# Reading an antibody interface with UPF0102 protein EBS_0418

The target is the bacterial UPF0102 protein EBS_0418: MARTQQDGQRSERQAEDWLRSRGLVLVARNHRCRQGEIDLVMRDGDTLVFIEVRLRRHTGFGGAIASVDRRKQQRLIAAARHWLHRHPWDGPCRFDVVGLDGGQEPEWIRNAFDAG

The starting antibody Fv, numbered sequentially along each chain: VH: EVQLVESGGGLVQPGGSLRLSCAASGFTIGDFKMNWVRQAPGKGLEWVGEIKSKIQGGTTHYAESVKGRFTISRDDSKNSLYLQMNSLKTEDTAVYYCARLTSQPYTDDPDGKPEQPWGQGTTVTVSS VL: DIVMTQTPLSLSVTPGQPASISCKSSQSLLHEDGYTYLNWVLQKPGQSPQRLIYEVSKRDSGVPDRFSGSGSGTDFTLKISRVEAEDVGVYYCMQQLGPTTFGQGTKLEIK

Computed backbone of the complex, before any changes:
């Protein structure tokens, strides 16, 4: 359990650093509410981006996105709404997924799913 | 280019109803909080209400003066905002604006145009 | 709701002279994110409103540098260092910390 959480935190920082190199600006880490959590909140220009960081499956491209099922999507949406309730953000938002496998360049899926 | 165009204003008797429309172009209306703001003749700006973005659940909030009588809605397929006004009173006489009132500063292009588009307004007159 | 109070409500200024408009909010407009959610809006005669100043003191693109905003917490000021004929209109302070509210407006006229 503790080792898995440390691996997750290292993966989130790896994703954060990589996304910063791509021009995104950090807003928050590990936003949580009763219904869910968001690994990273970042800005991509005018857009607020809610980011889920996942370990990529060994054998498949798209593996990171495949691991964010409908239930996980709903938890992410709930956490994003909680963030937006506490922050007067009125601009566009999106959900991204970043997949990591430790040795390769991250897989970045922009607009991975809608809030609807 | 970003544009908002209101329509549907006119003359209506007290107790009547009217539906205003606001067509958006140059951006996706459901990505933003959208507002109705009105201005009575010779008076200042009064916020009427808002509809939150799609990601925020599309919830609405209203000024106390219109609560229970006015309804804001959005049709994402038509990229349009609506204001349904019921039980109209003479004090509802105003020019009605739709507006995208962004609360956070944009930093993407410091030489760019303002990111708070307003429509040209549509006039509602409530009179016997 | 957050009440915004402007003074004066009317201002008559000789061209080339300064103007100053005050705005007071019923509560602090500073959010925990570090932003102060106070804007200034100008409505020129016959036109729709348009934003001049955001986050207290930042000018929108194309706004002349003779316009400056200042203040913090609950007290805010818009200054025009040298009023020109094109500056006539009604100036509103506007808060967006909560549901949007406007001050009463300050009508600026040329004397």
């Amino acid at each position: 359990m503790a080792r898995t959480q440390q691996d997750g935190q290292r993966s989130e920082r790896q994703a954060e650093d990589w996304l910063r190199s791509r021009g995104l600006v950090l807003v928050a880490r590990n936003h949580r509410c009763r219904q869910g959590e968001i690994d990273l909140v970042m800005r991509d220009g005018d857009t607020l981006v809610f980011i889920e960081v996942r370990l990529r499956r060994h054998t498949g491209f798209g593996g990171a996105i495949a691991s964010v099922d409908r239930r996980k999507q709903q938890r992410l949406i709930a956490a994003a709404r909680h963030w937006l309730h506490r922050h007067p953000w009125d601009g566009p938002c999106r959900f991204d997924v970043v997949g990591l496998d430790g040795g390769q360049e991250p897989e970045w899926i922009r607009n991975a799913f809608d809030a609807g | 280019e970003v544009q908002l165009v209101e329509s549907g204003g006119g003359l209506v008797q007290p107790g009547g109803s009217l539906r205003l429309s606001c067509a958006a172009s140059g951006f996706t209306i459901g990505d933003f909080k959208m507002n109705w703001v009105r201005q009575a003749p010779g008076k200042g700006l009064e916020w009427v209400g808002e509809i939150k973005s799609k990601i925020q659940g599309g919830t609405t909030h209203y000024a106390e003066s219109v609560k229970g009588r006015f309804t804001i809605s959005r049709d994402d397929s038509k990229n349009s905002l609506y204001l349904q006004m019921n039980s109209l009173k003479t004090e509802d006489t105003a020019v009605y604006y739709c507006a995208r009132l962004t609360s956070q500063p944009y930093t993407d292009d410091p030489d760019g145009k303002p990111e708070q588009p307003w429509g040209q307004g549509t006039t509602v007159t409530v009179s016997s | 709701d957050i009440v915004m109070t402007q003074t004066p409500l009317s201002l008559s200024v000789t061209p080339g002279q300064p103007a100053s408009i005050s705005c007071k909010s019923s509560q602090s407009l500073l959010h925990e994110d570090g932003y102060t959610y106070l804007n200034w809006v100008l409505q020129k005669p016959g036109q729709s409103p348009q934003r001049l100043i955001y986050e207290v003191s930042k000018r929108d693109s194309g706004v002349p540098d003779r316009f400056s905003g200042s203040g913090s917490g609950t007290d805010f000021t818009l200054k025009i260092s040298r009023v020109e004929a094109e500056d006539v209109g009604v100036y509103y302070c506007m808060q967006q910390l909560g549901p949007t509210t406007f001050g009463q407006g300050t009508k600026l006229e040329i004397k």

All structures and binding effects described here are computed, not measured.

## The heavy chain at target Asp90 and Arg81

Trial 1 puts leucine in place of VH Ser103, a CDR-H3 residue that hydrogen-bonds to Asp90 and the Pro88 backbone in a target loop. Should this variant bind worse than its parent sequence, the starting design?

Result: Yes, it is predicted to bind far worse, and serine stays. No reliable bound structure emerges, but a plausible cause is that leucine offers no polar partner to the charged aspartate.

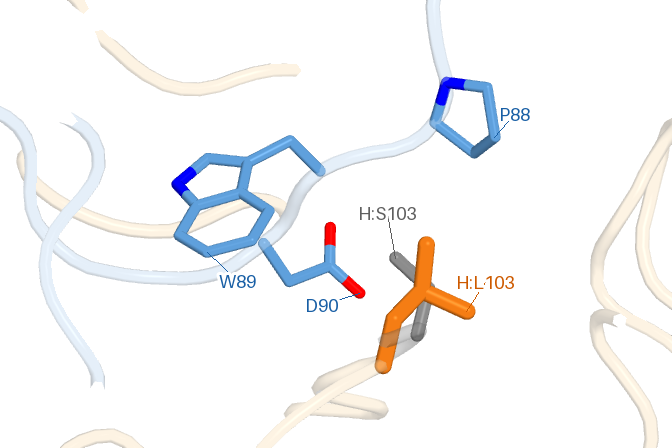
Leucine (orange) in place of VH Ser103 (gray), with target Pro88, Trp89 and Asp90 (blue). The close-ups each come from a single predicted structure, whose polar contacts are dashed; the text counts only contacts that most of the models share.

Trial 2 puts leucine in place of VH Gly57 in CDR-H2, where glycine only grazes Arg81 on a target helix. Is this a gain-of-affinity mutation?

Result: Yes, predicted affinity improves, and VH Leu57 joins the parent sequence. It rests against target Arg81, although VH Ile55 loses contact with target Phe50. Arginine has a hydrocarbon stem beneath its charged tip, which leucine may cover in a way glycine cannot.

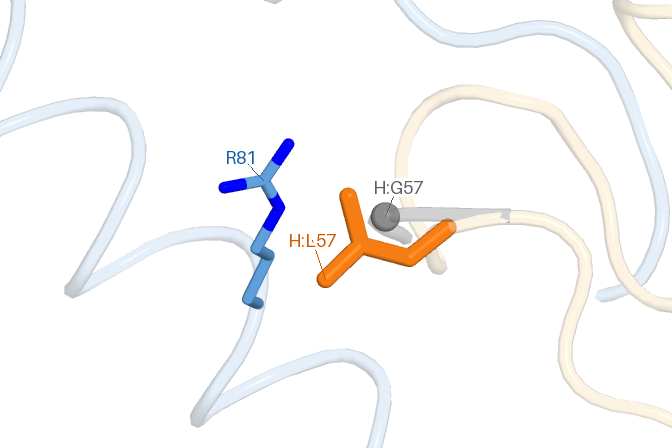
Leucine in place of VH Gly57, with target Arg81.

## CDR-L1 and CDR-H3 against the target's loops

Trial 3 puts glutamate in place of VL His31. This CDR-L1 histidine hydrogen-bonds to the backbone of target Arg86 and lies against target His87 and Pro88. Should the mutation go into an affinity-maturation round?

Result: No, it seems to undermine modelled binding severely, so histidine stays. Glutamate makes no lasting contact with the target. Even with an arginine nearby, a flexible acid apparently cannot replace a ring that both packs and donates a hydrogen bond.

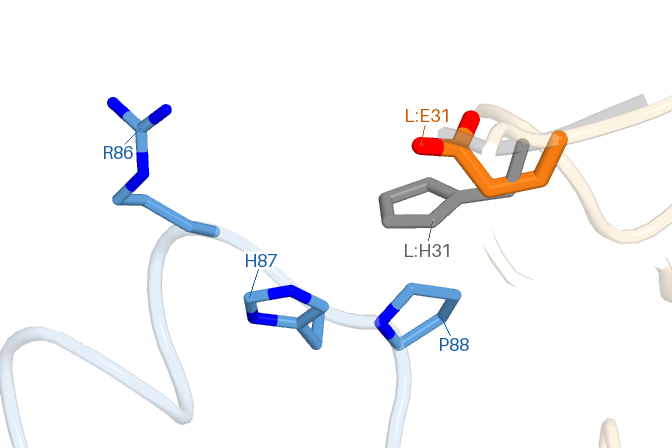
Glutamate in place of VL His31, with target Arg86, His87 and Pro88.

Trial 4 puts glutamate in place of VH Tyr106, a CDR-H3 residue that leans on target Asp46. If we make this mutation, do we lose affinity?

Result: Yes, predicted affinity falls steeply, and tyrosine is retained. The variant cannot be placed on the target with confidence. The likely trouble is twofold: a broad aromatic surface disappears, and a negative charge arrives beside an aspartate.

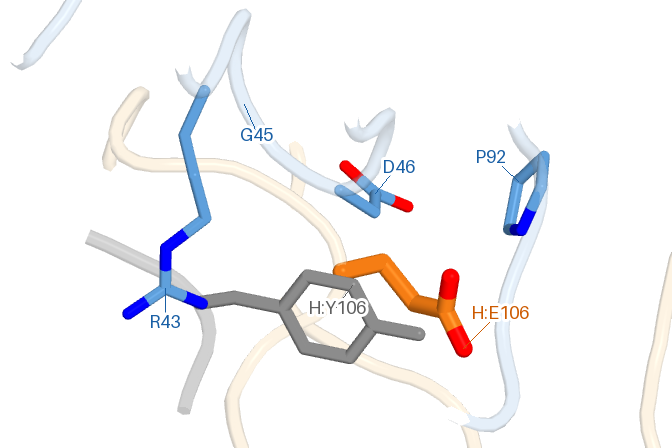
Glutamate in place of VH Tyr106, overlaid on the parent's pose, with target Arg43, Gly45, Asp46 and Pro92.

Trial 5 puts valine in place of VL Tyr37, which sits in CDR-L1 against target Pro88. Which binds more tightly, the variant or the parent sequence?

Result: The parent sequence is predicted to, and it stands. Valine has no stable hold on the target, and VL His31 loses target His87. VH Tyr106 gains contacts with target Val27, Trp83 and His87, but these do not make up the difference. Valine is probably too short to reach the proline.

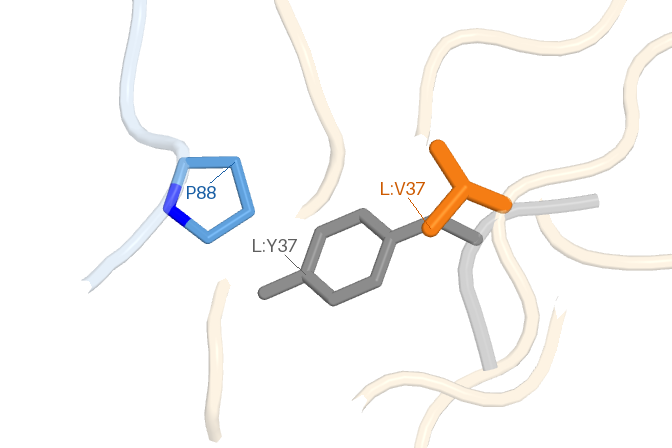
Valine in place of VL Tyr37, with target Pro88.

Trial 6 puts tyrosine in place of VH Ser103, which in the parent sequence hydrogen-bonds to target Asp90 through both backbone and side chain. Would this hurt the binder's grip?

Result: Yes, it is expected to weaken binding greatly, and serine stays. The bound arrangement is uncertain. Tyrosine keeps a hydroxyl, but holds it at the end of a rigid ring, perhaps where the aspartate cannot use it.

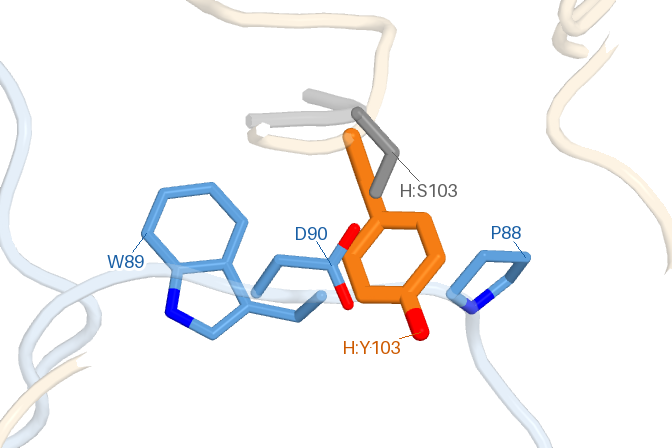
Tyrosine in place of VH Ser103, overlaid on the parent's pose, with target Pro88, Trp89 and Asp90.

Trial 7 puts asparagine in place of VL Asp33, a CDR-L1 residue that just brushes target His87. Should we expect this variant to bind worse than the parent sequence?

Result: Yes, far worse by prediction, so aspartate remains. The variant finds no convincing binding position, and the faint original contact does not explain so large a loss. Since the two side chains are similar in shape, the negative charge may be what matters.

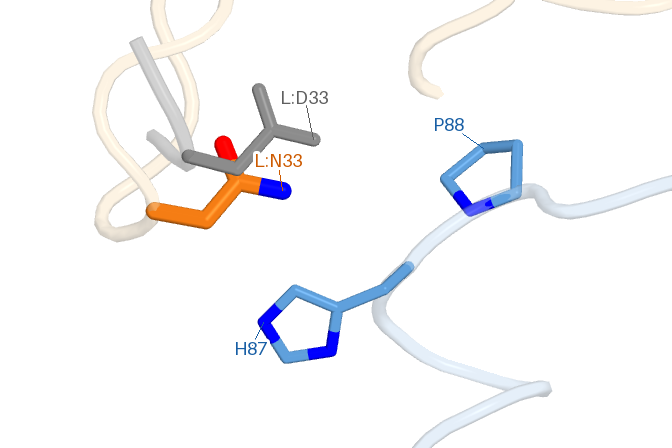
Asparagine in place of VL Asp33, with target His87 and Pro88.

## The heavy chain at target Arg81 and Trp89

Trial 8 puts histidine in place of VH Leu57, the CDR-H2 residue resting on target Arg81. Does this mutation gain affinity?

Result: No, it reduces computed affinity, and leucine is kept. Histidine still lies against the arginine and adds a hydrogen bond to it, while VH Gln104 gains one to the backbone of target Asp90. Extra hydrogen bonds need not help, because polar groups give up water to form them. Nonpolar packing seems to suit this position better.

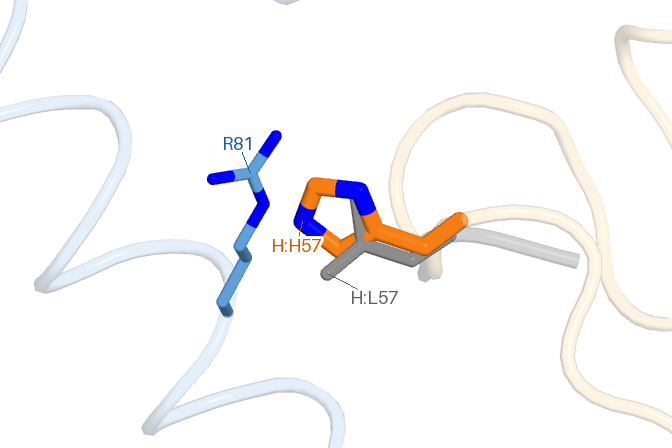
Histidine in place of VH Leu57, with target Arg81.

Trial 9 puts arginine in place of VH Gln104 in CDR-H3. The glutamine touches target Trp89 and hydrogen-bonds to the backbone of target Pro88. Does this mutation belong in an affinity-maturation round?

Result: No, it appears to damage predicted binding badly, and glutamine stays. The new arginine lies close to Arg43 on a target strand. Repulsion between the positive charges probably outweighs a new contact between VH Tyr106 and target Pro92.

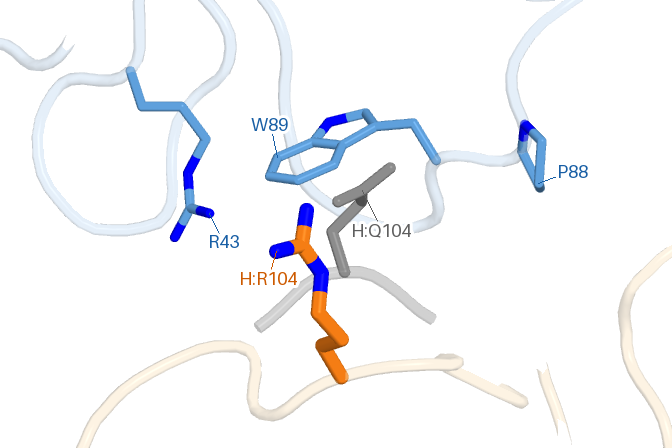
Arginine in place of VH Gln104, with target Arg43, Pro88 and Trp89.

## The target loop from Pro88 to Asp90

Trial 10 puts phenylalanine in place of VL Tyr37, removing the hydroxyl from the ring that meets target Pro88. Do we lose affinity?

Result: No, we are predicted to gain it, and VL Phe37 enters the parent sequence. The ring still meets the proline, while contacts shift in CDR-H3. VH Thr102 now touches target Asp90, VH Ser103 trades its side-chain hydrogen bond to that aspartate for one between backbones, and VH Gln104 bonds to the backbone of target Asp46. Taken with the valine trial, this suggests that the ring is the useful part and the hydroxyl a burden.

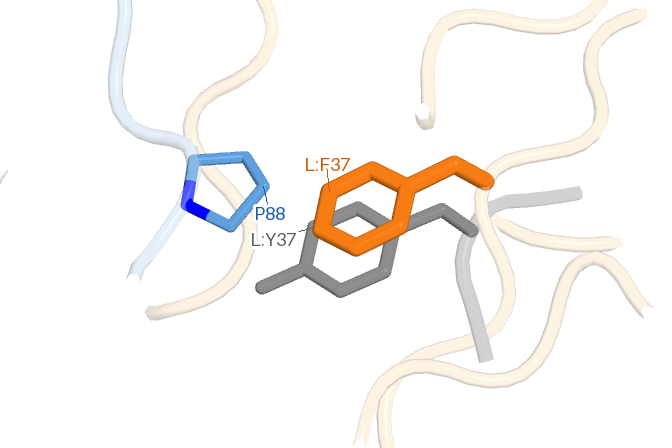
Phenylalanine in place of VL Tyr37, with target Pro88.

Trial 11 puts arginine in place of VH Ser103, which now holds target Asp90 through its backbone alone. Comparing variant and parent sequence, which binds more tightly?

Result: The variant does in the prediction, so VH Arg103 is carried forward. It forms a salt bridge with target Asp90, keeps a backbone hydrogen bond to it, and packs against both that residue and target Pro88. Meanwhile VH Pro105 loses target Trp89, and VH Tyr106 loses target Trp83. Size alone therefore seems not to explain the leucine and tyrosine results: a large residue can work here if it is flexible and complements the aspartate's charge.

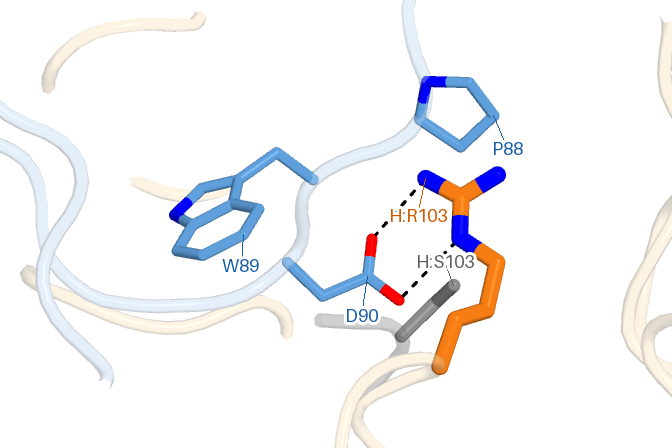
Arginine in place of VH Ser103, with target Pro88, Trp89 and Asp90.

Trial 12 puts aspartate in place of VH Thr102, the neighbouring CDR-H3 residue that also touches target Asp90. Would this loosen the binder's grip?

Result: Yes, modelled binding weakens sharply, and threonine remains. There is no dependable complex to inspect, but setting one carboxylate against another probably causes repulsion.

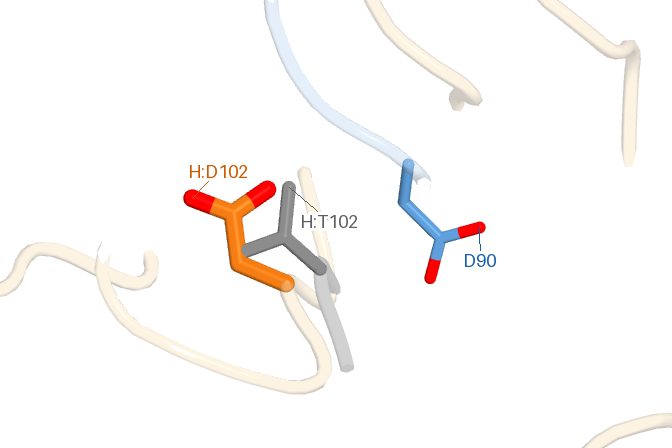
Aspartate in place of VH Thr102, overlaid on the parent's pose, with target Asp90.

## The heavy chain at target Pro92 and Arg43

Trial 13 puts tyrosine in place of VH Phe32, whose ring in CDR-H1 covers target Gly91 and Pro92. Should this variant bind worse than the parent sequence?

Result: No, it is predicted to bind better, and VH Tyr32 is adopted. It covers the same residues with no new hydrogen bond to the target, so the contacts leave the gain unexplained. Adding a hydroxyl is favored here, whereas removing one is favored at VL position 37, so each aromatic site needs its own test.

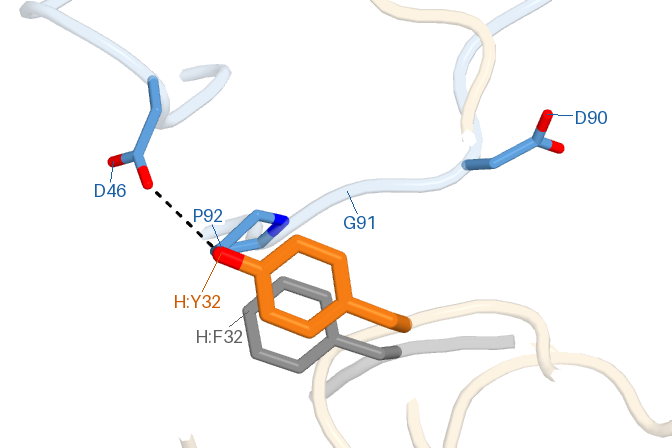
Tyrosine in place of VH Phe32, with target Asp46, Asp90, Gly91 and Pro92.

Trial 14 puts isoleucine in place of VH Asp31, another CDR-H1 residue lying against target Pro92. Is this a gain-of-affinity mutation?

Result: No, computed affinity is about the same, and the parent sequence keeps aspartate. Isoleucine touches the same proline, which suggests that this contact depends little on charge.

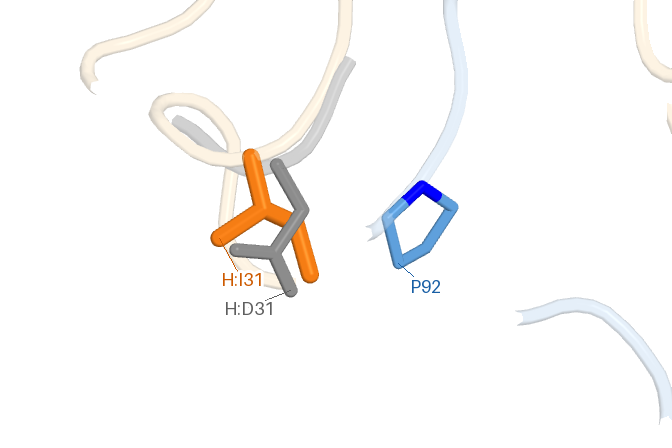
Isoleucine in place of VH Asp31, with target Pro92.

Trial 15 puts alanine in place of VH Thr107, a CDR-H3 residue that rests against target Arg43. Should it go into an affinity-maturation round?

Result: It is optional, since predicted binding seems unaffected, and threonine stays. Alanine scarcely reaches the arginine, while VH Tyr106 picks up target Leu48. Either the threonine contact is worth little or the new one offsets its loss.

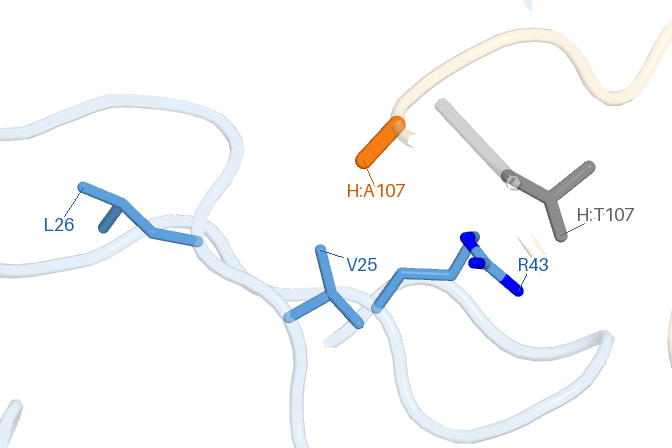
Alanine in place of VH Thr107, with target Val25, Leu26 and Arg43.

## The whole interface

The best design of the series is the variant from trial 13, carrying VH Tyr32, VH Leu57, VH Arg103 and VL Phe37. It is predicted to bind far better than the starting design, with a confidently modelled interface.

Its sequence is: VH: EVQLVESGGGLVQPGGSLRLSCAASGFTIGDYKMNWVRQAPGKGLEWVGEIKSKIQLGTTHYAESVKGRFTISRDDSKNSLYLQMNSLKTEDTAVYYCARLTRQPYTDDPDGKPEQPWGQGTTVTVSS VL: DIVMTQTPLSLSVTPGQPASISCKSSQSLLHEDGYTFLNWVLQKPGQSPQRLIYEVSKRDSGVPDRFSGSGSGTDFTLKISRVEAEDVGVYYCMQQLGPTTFGQGTKLEIK

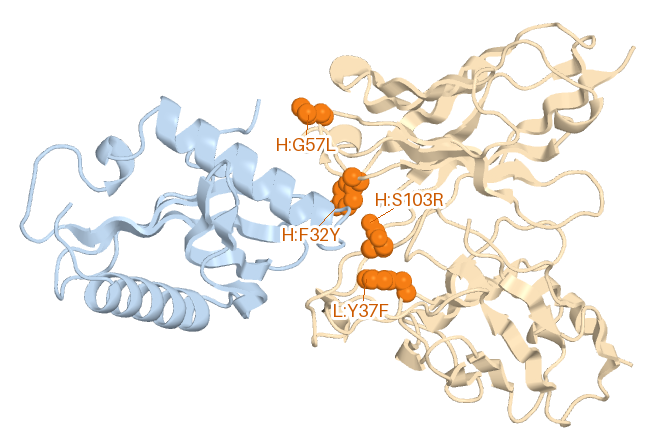
The final complex, with the target pale blue, the binder pale orange and side chains that differ from the start as orange spheres.

The predictions favor a binder built around the target loop from His87 to Pro92. Target Asp90 suits positive partners, forming salt bridges with VH Arg103 and the unchanged VH Lys33. The loop's prolines suit rings: phenylalanine at VL 37 and histidine at VL 31 against Pro88, and tyrosine at VH 32 against Pro92. Aspartate is preferred at VL 33, as are threonine, glutamine and tyrosine at VH 102, 104 and 106. Beside target Arg81, nonpolar leucine is favored at VH 57. Nearby VH Ile55 packs against target Leu84, Cys93, Phe95 and Ala115, though no trial tests it.

The predictions disfavor like charges, whether acids at VH 102 or 106 near target Asp90 or Asp46, or arginine at VH 104 near target Arg43. They also argue against leucine or tyrosine at VH 103, giving up the rings at VL 31 and 37, and neutralizing VL Asp33. VH 31 and 107 appear more forgiving, at least of the mutations tried.